Biochemist: The target is a bacterial IAA acetyltransferase, with this sequence: MDIVHVRSHKKIWLPLLLVGDESEAMIDRYLERGELFVLHDPDARGLCVVTRESGGVAEIKNLAVAAAWRRRGYGKALIEFVCARYASSCHSLQLGTGEVPSTLAFYRACGFVPFDRIPAFFTRNYPRPIVEEGVLLRDMVYLRRRLSAGR

The starting minibinder is: SEEDRKFMRAAAKFSFKIIKKFSKKSGKSVSKLIKKYAKDNPMFQKILLEFLEKDRAENGGDDEE

In silico complex, binder last:
Amino acid sequence: MDIVHVRSHKKIWLPLLLVGDESEAMIDRYLERGELFVLHDPDARGLCVVTRESGGVAEIKNLAVAAAWRRRGYGKALIEFVCARYASSCHSLQLGTGEVPSTLAFYRACGFVPFDRIPAFFTRNYPRPIVEEGVLLRDMVYLRRRLSAGR
Amino acid sequence: SEEDRKFMRAAAKFSFKIIKKFSKKSGKSVSKLIKKYAKDNPMFQKILLEFLEKDRAENGGDDEE
């Protein structure tokens, strides 16, 4: 298994990026300034994009594992890689997501805890109700994990 | 270079499968989506079109141009 930092031609990965974030316009807002990591085992199977925010915070903007390879630990492997890489320069890693039980369980198993919430984000910012796994999306939940300096 | 070609082919192998899924959901042709998603990288676009040609040969081809 190998995780590659992609520094150029990042948009050759656009189809997989769209799996993690359905809006090319939104991806364009963070892809250039973010760091793109692609996981291979031995072929490409997942990716993430991480940005450095102010105050010693790193943020996952995109995390995607191809459907055929899900539930095999690749999402967790990407997160652990990011934690190790950013621990020397950042004190926390965060992300925002919909309140879907399987998604929250995944991030909880990866050591994330809720720390903030934007009430009614999905109902206020989208013209139609969004239902995932039987759940009407309402709030955006922000999750974080403390980064320990593991020198 | 050989390393660049390998890198691009690895990305193309994966991206092509996803583009086929997008094509089925949207009704847009695979070739149109390849041109859209690879517009800024001619080498990558060429590689994706090679995957499309192989797929058409193996699956009987169904798009006319």
């Amino acid at each position: 298994m190998d995780i590659v930092h992609v520094r150029s031609h990042k948009k050759i990965w656009l189809p997989l990026l769209l799996v993690g974030d359905e809006s090319e316009a939104m991806i364009d807002r963070y892809l250039e300034r973010g760091e793109l990591f692609v996981l291979h085992d031995p072929d490409a199977r997942g990716l993430c994009v991480v940005t450095r925010e102010s105050g010693g915070v790193a943020e996952i903007k995109n995390l995607a594992v191809a459907a055929a390879w899900r539930r095999r630990g690749y999402g967790k492997a990407l997160i652990e890689f990011v934690c190790a890489r950013y621990a020397s320069s950042c004190h926390s890693l965060q992300l925002g997501t919909g309140e879907v039980p399987s998604t929250l369980a995944f991030y909880r198993a990866c050591g994330f805890v809720p720390f903030d919430r934007i009430p009614a984000f999905f109902t206020r910012n989208y013209p139609r109700p969004i239902v995932e796994e039987g759940v009407l999306l309402r709030d955006m939940v922000y999750l974080r994990r403390r980064l320990s300096a593991g020198r | 270079s050989e390393e660049d070609r390998k890198f691009m082919r690895a990305a193309a192998k994966f991206s092509f499968k996803i583009i086929k899924k997008f094509s089925k959901k949207s009704g847009k042709s695979v070739s149109k989506l390849i041109k859209k998603y690879a517009k800024d990288n001619p080498m990558f676009q060429k590689i994706l079109l090679e995957f499309l040609e192989k797929d058409r040969a193996e699956n009987g081809g169904d798009d006319e141009e």

Structural biologist: All the structures and outcomes here are predictions, not measurements.

Biochemist: What happens with K13→E/N41→S in the binder?

Structural biologist: K13, on helix 1, has no steady partner, while the loop residue N41 hydrogen-bonds to target H9. Predicted affinity is far lower, and the variant has no reliable placement. Serine may be too short to reach the histidine, but the charge reversal could also contribute.

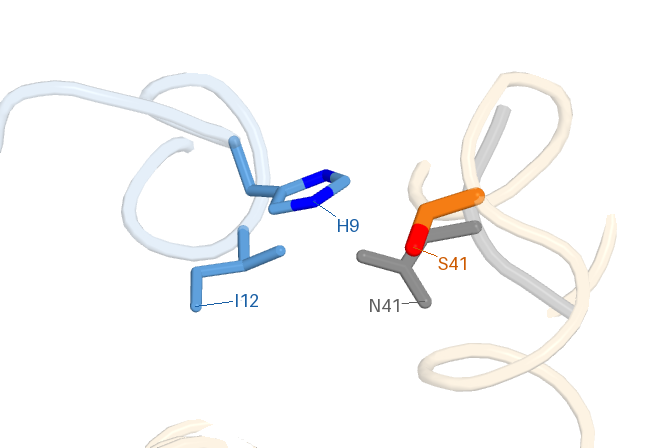
Binder N41→S, with the old side chain in gray, the new one in orange, and target H9 and I12 in blue. These views use one predicted model apiece and draw its polar contacts as dashes; the text counts only contacts that most of the models share.

Biochemist: And K13→S/F14→Y?

Structural biologist: F14, next to K13 on helix 1, rests against target L16, A44, R45 and A66. The calculation strongly disfavors the pair and finds no convincing complex. Burying a hydroxyl could be costly, though that cannot be separated from losing the lysine.

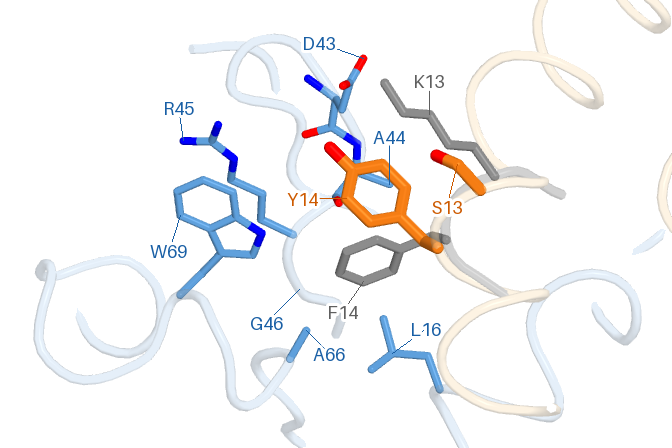
Binder K13→S/F14→Y, laid onto the starting pose near target L16, D43, A44, R45 and A66.

Biochemist: What about A11→I?

Structural biologist: This helix 1 alanine sits against target I12 and W13. Isoleucine gives much lower predicted affinity, with no dependable pose. A branched side chain probably cannot fit where the methyl does.

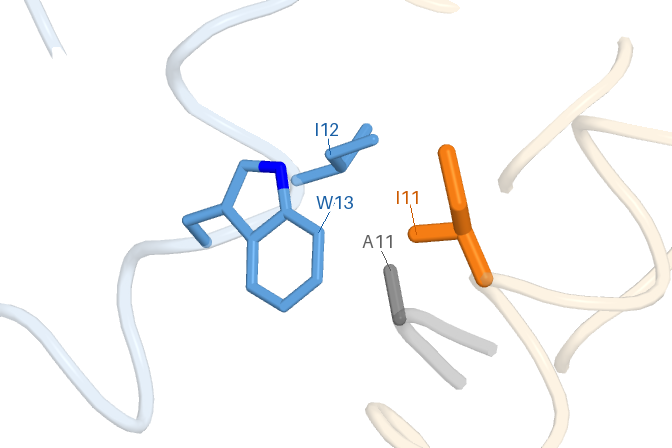
Binder A11→I beside target I12 and W13.

Biochemist: How does Y37→Q/N41→Q fare?

Structural biologist: Y37, on helix 2, lies against target L14 and L18, and N41 bonds to target H9. The variant is heavily disfavored, and its position is uncertain. Glutamine may cover the leucines poorly or misplace the hydrogen-bonding amide; either swap could be responsible.

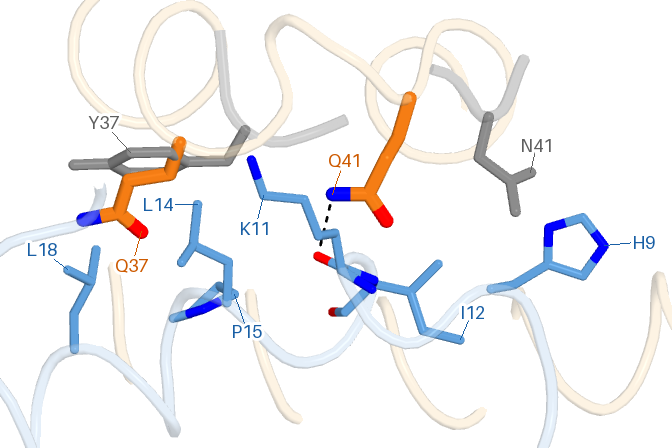
Binder Y37→Q/N41→Q near target H9, L14 and L18.

Biochemist: What does I19→W do?

Structural biologist: I19, on helix 1, touches target P15. Predicted affinity drops sharply, and no clear binding mode emerges. The bulky indole may keep the two helices from lying together.

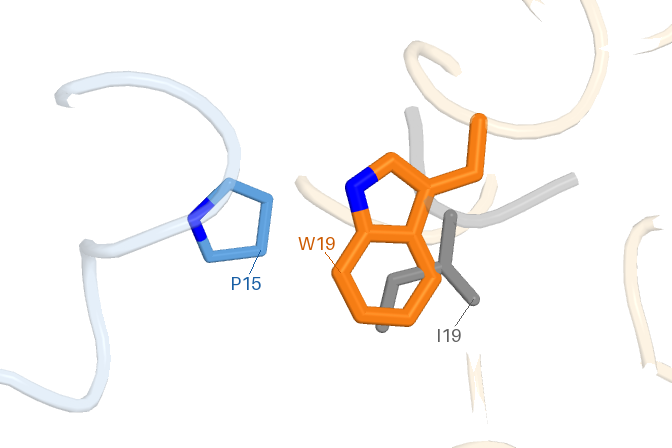
Binder I19→W next to target P15.

Biochemist: And F44→M?

Structural biologist: F44 reaches from helix 3 to target I12. The calculation strongly disfavors methionine and cannot place the binder reliably. Both residues are hydrophobic, so the ring's flat, rigid shape may be what matters.

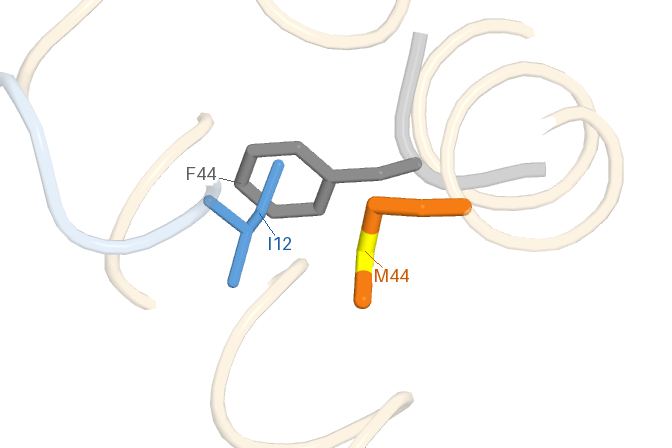
Binder F44→M beside target I12.

Biochemist: What about F7→E?

Structural biologist: F7, on helix 1, contacts target V6 and I12. Predicted affinity is far higher, and this variant replaces the start as the working design. E7 lies against target V6 and W13 and hydrogen-bonds to W13 and H40. Their ring NH groups can donate to a carboxylate, which may explain its advantage over phenylalanine.

Elsewhere, binder D4 gains a hydrogen bond to target S8, and binder M8 and A10 meet target I12 and W13, respectively. Binder F14 leaves target A44 and R45, and binder S15 loses its bond to the target I12 backbone.

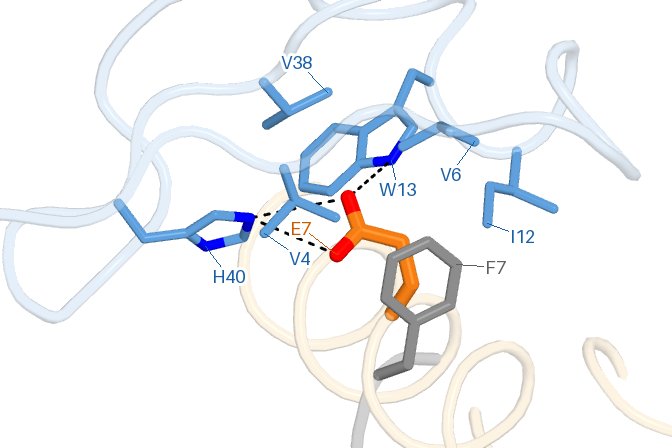
Binder F7→E among target V6, I12, W13 and H40.

Biochemist: How does A11→G compare with that?

Structural biologist: The alanine still nestles against target I12 and W13. Glycine is strongly disfavored. It only grazes them, and the binder shifts. Its S15 bonds to the target I12 backbone again, and its I19 and Y37 pick up contacts, but the hydrogen bonds to target S8 and W13 disappear. The methyl probably fills a small space while also stabilizing the helix.

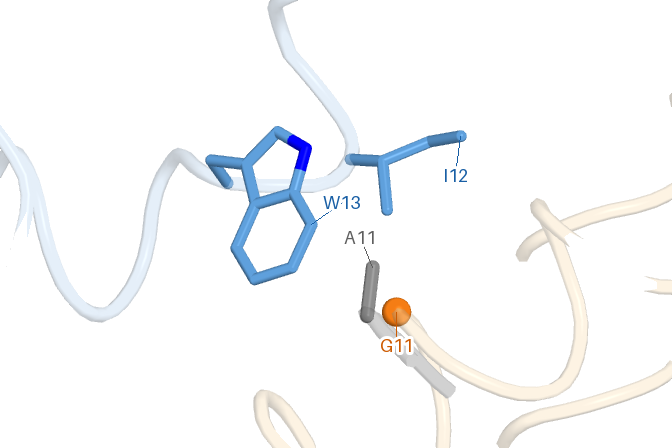
Binder A11→G beside target I12 and W13.

Biochemist: And M8→Y/F14→G?

Structural biologist: On helix 1, M8 touches target H9 and I12, while F14 now touches target W13, P15 and L16. Predicted affinity is about the same, so the working design stays. Y8 keeps both partners and adds a hydrogen bond to H9, whereas G14 has no steady contact. Binder I18 gains target L16 and V19, while the bonds to target S8 and W13 are lost. Gains and losses may cancel, but the ring at 14 appears dispensable in this combination.

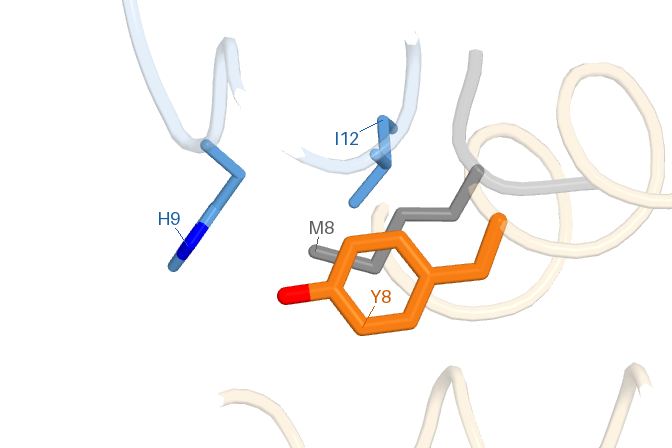
Binder M8→Y near target H9 and I12.

Biochemist: What happens with D4→R/E7→W?

Structural biologist: D4, early in helix 1, bonds to target S8, and E7 bonds to target W13 and H40 while touching V6. Predicted affinity is far lower, with no trustworthy pose. Replacing two hydrogen-bond acceptors with bulky residues plausibly disrupts this polar patch, although each swap's share is unknown.

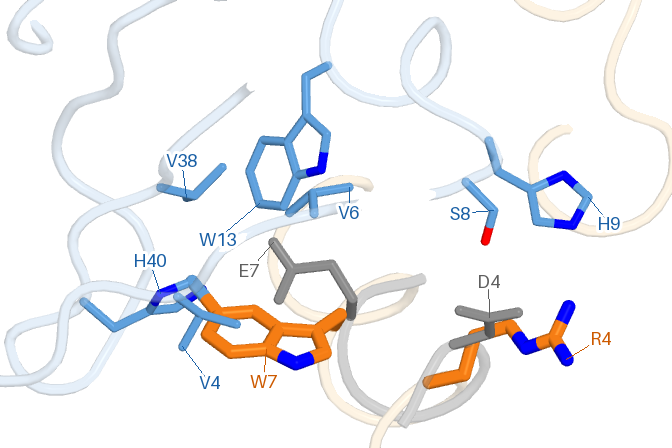
Binder D4→R/E7→W near target V6, S8, W13 and H40.

Biochemist: What about Y37→R?

Structural biologist: In the working design, Y37 leans on target P15. The calculation favors arginine, and the swap is carried forward. R37 only brushes that proline, so the contacts do not explain the gain.

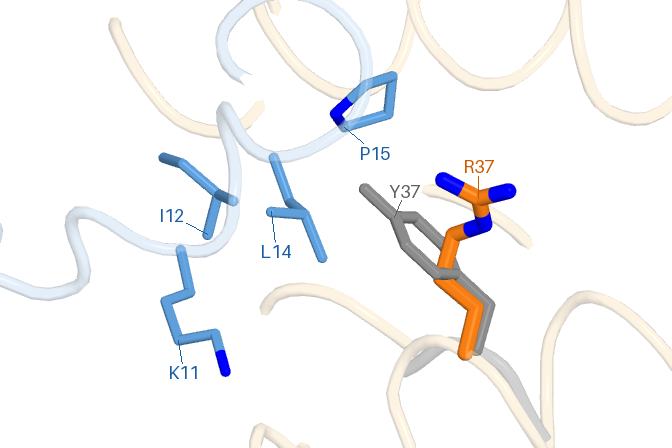
Binder Y37→R near target K11, I12, L14 and P15.

Biochemist: And A11→I on this background?

Structural biologist: The alanine's partners remain target I12 and W13. Predicted affinity again falls steeply, leaving no well-defined complex. Together with the glycine result, this suggests a space sized for a methyl group.

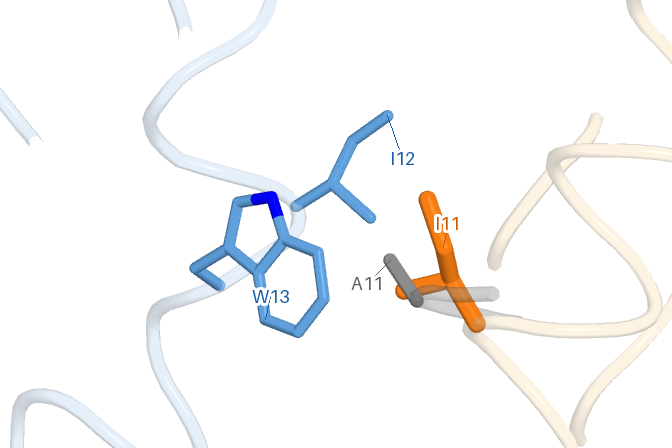
Binder A11→I with target I12 and W13.

Biochemist: What does E7→W do alone?

Structural biologist: E7 contacts target V6 and hydrogen-bonds to target W13 and H40. Tryptophan is heavily disfavored, with no reliable placement even though binder D4 is retained. The indole cannot accept those bonds and may also crowd the site.

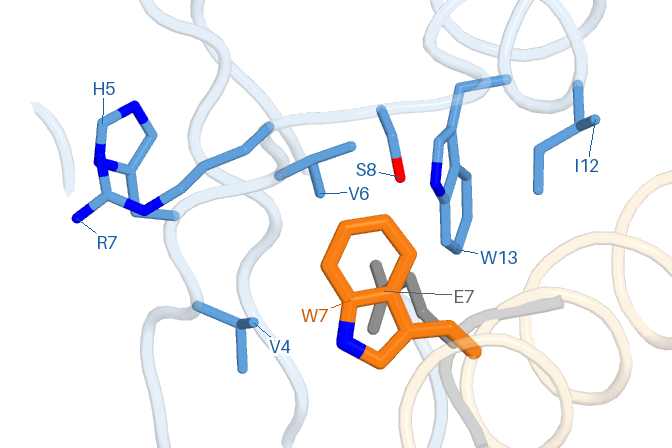
Binder E7→W near target V6, I12 and W13.

Biochemist: How about F14→V/R37→Y?

Structural biologist: F14 lies against target W13, P15 and L16, and R37 skims that same proline. Predicted affinity is higher, so both swaps enter the working design. V14 touches only target W13, and the restored Y37 covers target L14 and L18. Binder S15 and I18 gain target P15. Binder E7 gains target I12 but loses V6 and its bond to W13, and binder D4 loses target S8.

A smaller residue at 14 may let helix 1 settle against the proline. Since arginine is favored over tyrosine when F14 is present, valine is a plausible contributor, but no variant isolates it.

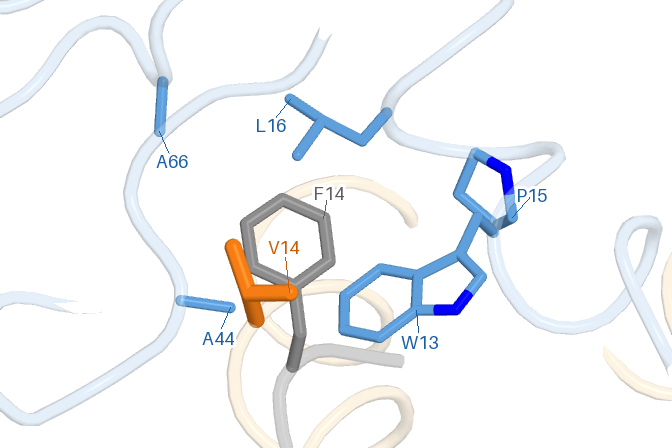
Binder F14→V near target W13, P15 and L16.

Biochemist: And D4→N/A10→Q?

Structural biologist: D4 now hydrogen-bonds to target H9, and A10, also on helix 1, just reaches target W13. The calculation has no real preference, and neither swap is kept. N4 has no steady partner, while Q10 contacts target H40 and D43, bonding to D43 and the A44 backbone. Binder E7 also recovers its bond to target W13. Extra hydrogen bonds may bring little because they replace bonds to water.

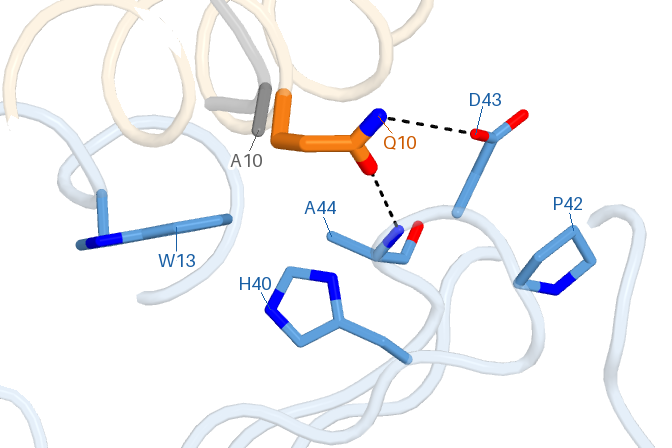
Binder A10→Q near target W13, H40, D43 and A44.

Biochemist: What about K21→E?

Structural biologist: K21, on helix 1, makes glancing contact with target A67. Predicted affinity is essentially unchanged, and lysine stays. Glutamate has no lasting contact, suggesting that charge matters little at this edge.

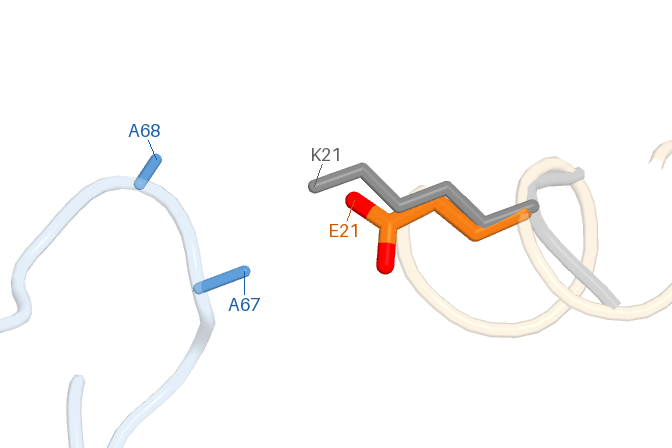
Binder K21→E near target A67 and A68.

Biochemist: How does F44→R fare?

Structural biologist: F44 still rests on target I12. Predicted affinity is much lower with arginine, and the pose is unresolved. A charged group is probably a poor cover for that nonpolar side chain.

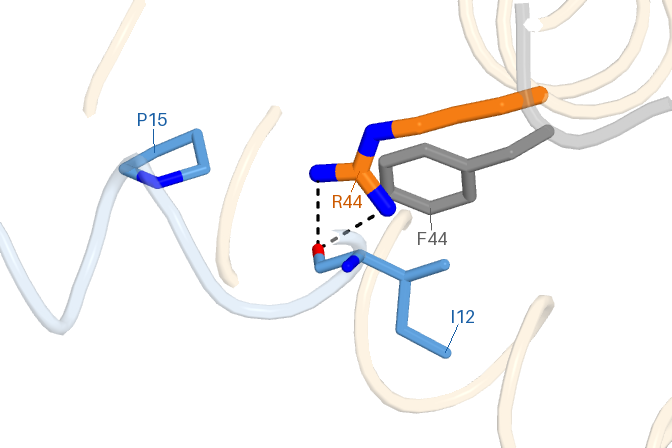
Binder F44→R near target I12 and P15.

Biochemist: And L49→F/D62→S?

Structural biologist: Neither L49, on helix 3, nor D62, in a loop, steadily touches the target. The variant comes out about level and is not adopted. The new residues also stay off the interface, which likely explains the indifference.

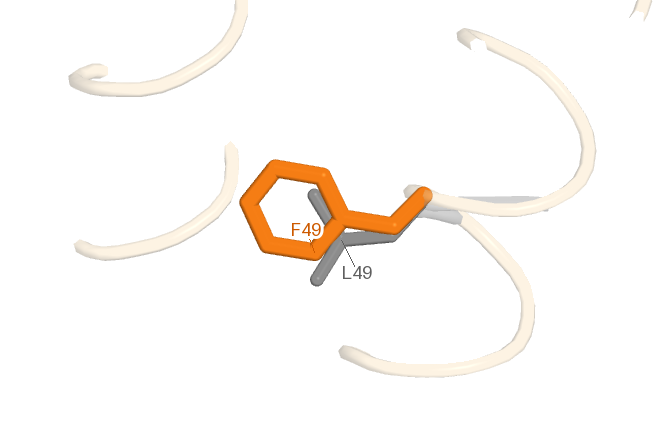
Binder L49→F, with no target residue close enough to draw.

Biochemist: What does F44→Y do?

Structural biologist: The phenylalanine's partner is target I12. Predicted affinity hardly moves, so F44 stays. Tyrosine preserves the contact and adds a hydrogen bond to that residue's backbone. Given the methionine and arginine results, the aromatic ring seems to be the important feature.

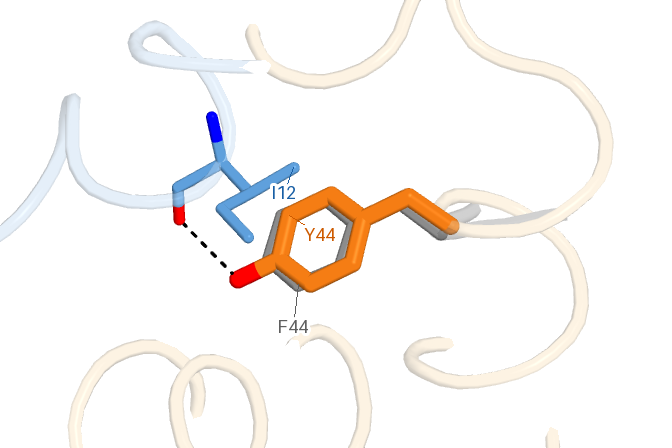
Binder F44→Y beside target I12.

Biochemist: Which design is best overall?

Structural biologist: The one carrying F7→E/F14→V, with position 37 back at tyrosine. Its predicted affinity is far higher than the start's, and its interface is modelled with confidence: SEEDRKEMRAAAKVSFKIIKKFSKKSGKSVSKLIKKYAKDNPMFQKILLEFLEKDRAENGGDDEE

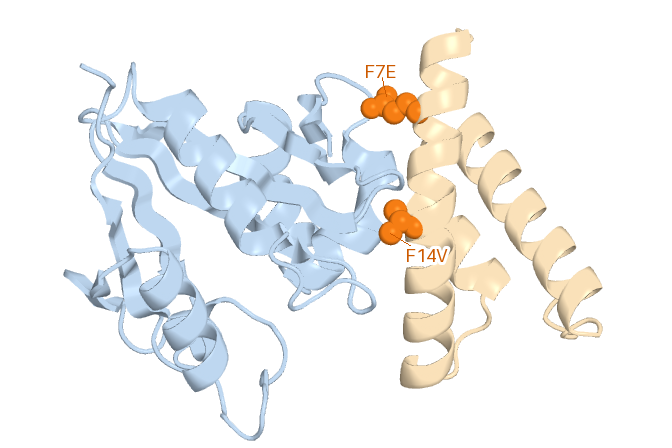
The final complex, with the target in pale blue, the binder in pale orange, and the changed side chains E7 and V14 as orange spheres.

Biochemist: So what does this target want from a binder?

Structural biologist: The predictions favor a helix laid along the target's largely nonpolar stretch from I12 to V19. Binder M8, A11 and V14 cover target I12 and W13 between them, while binder S15, I18 and I19 gather around target P15. Binder I18 also reaches target L16 and V19, and binder F22 meets target L18. From the other helices, Y37 covers target L14 and L18, and F44 covers target I12. Binder D4 bonds to target H9 and binder K13 forms a salt bridge with target D43, though no swap isolates either.

The clearest predicted preferences in the binder are glutamate at 7, alanine at 11, and phenylalanine or tyrosine at 44. Glutamate's hydrogen bonds vary between poses, so they may be only part of its advantage. Valine at 14 is favored alongside tyrosine at 37, while arginine at 37 is favored alongside F14. The calculations argue against tryptophan at 7 or 19, glycine or isoleucine at 11, and methionine or arginine at 44. Overall, they seem to reward a close fit more consistently than added hydrogen bonds.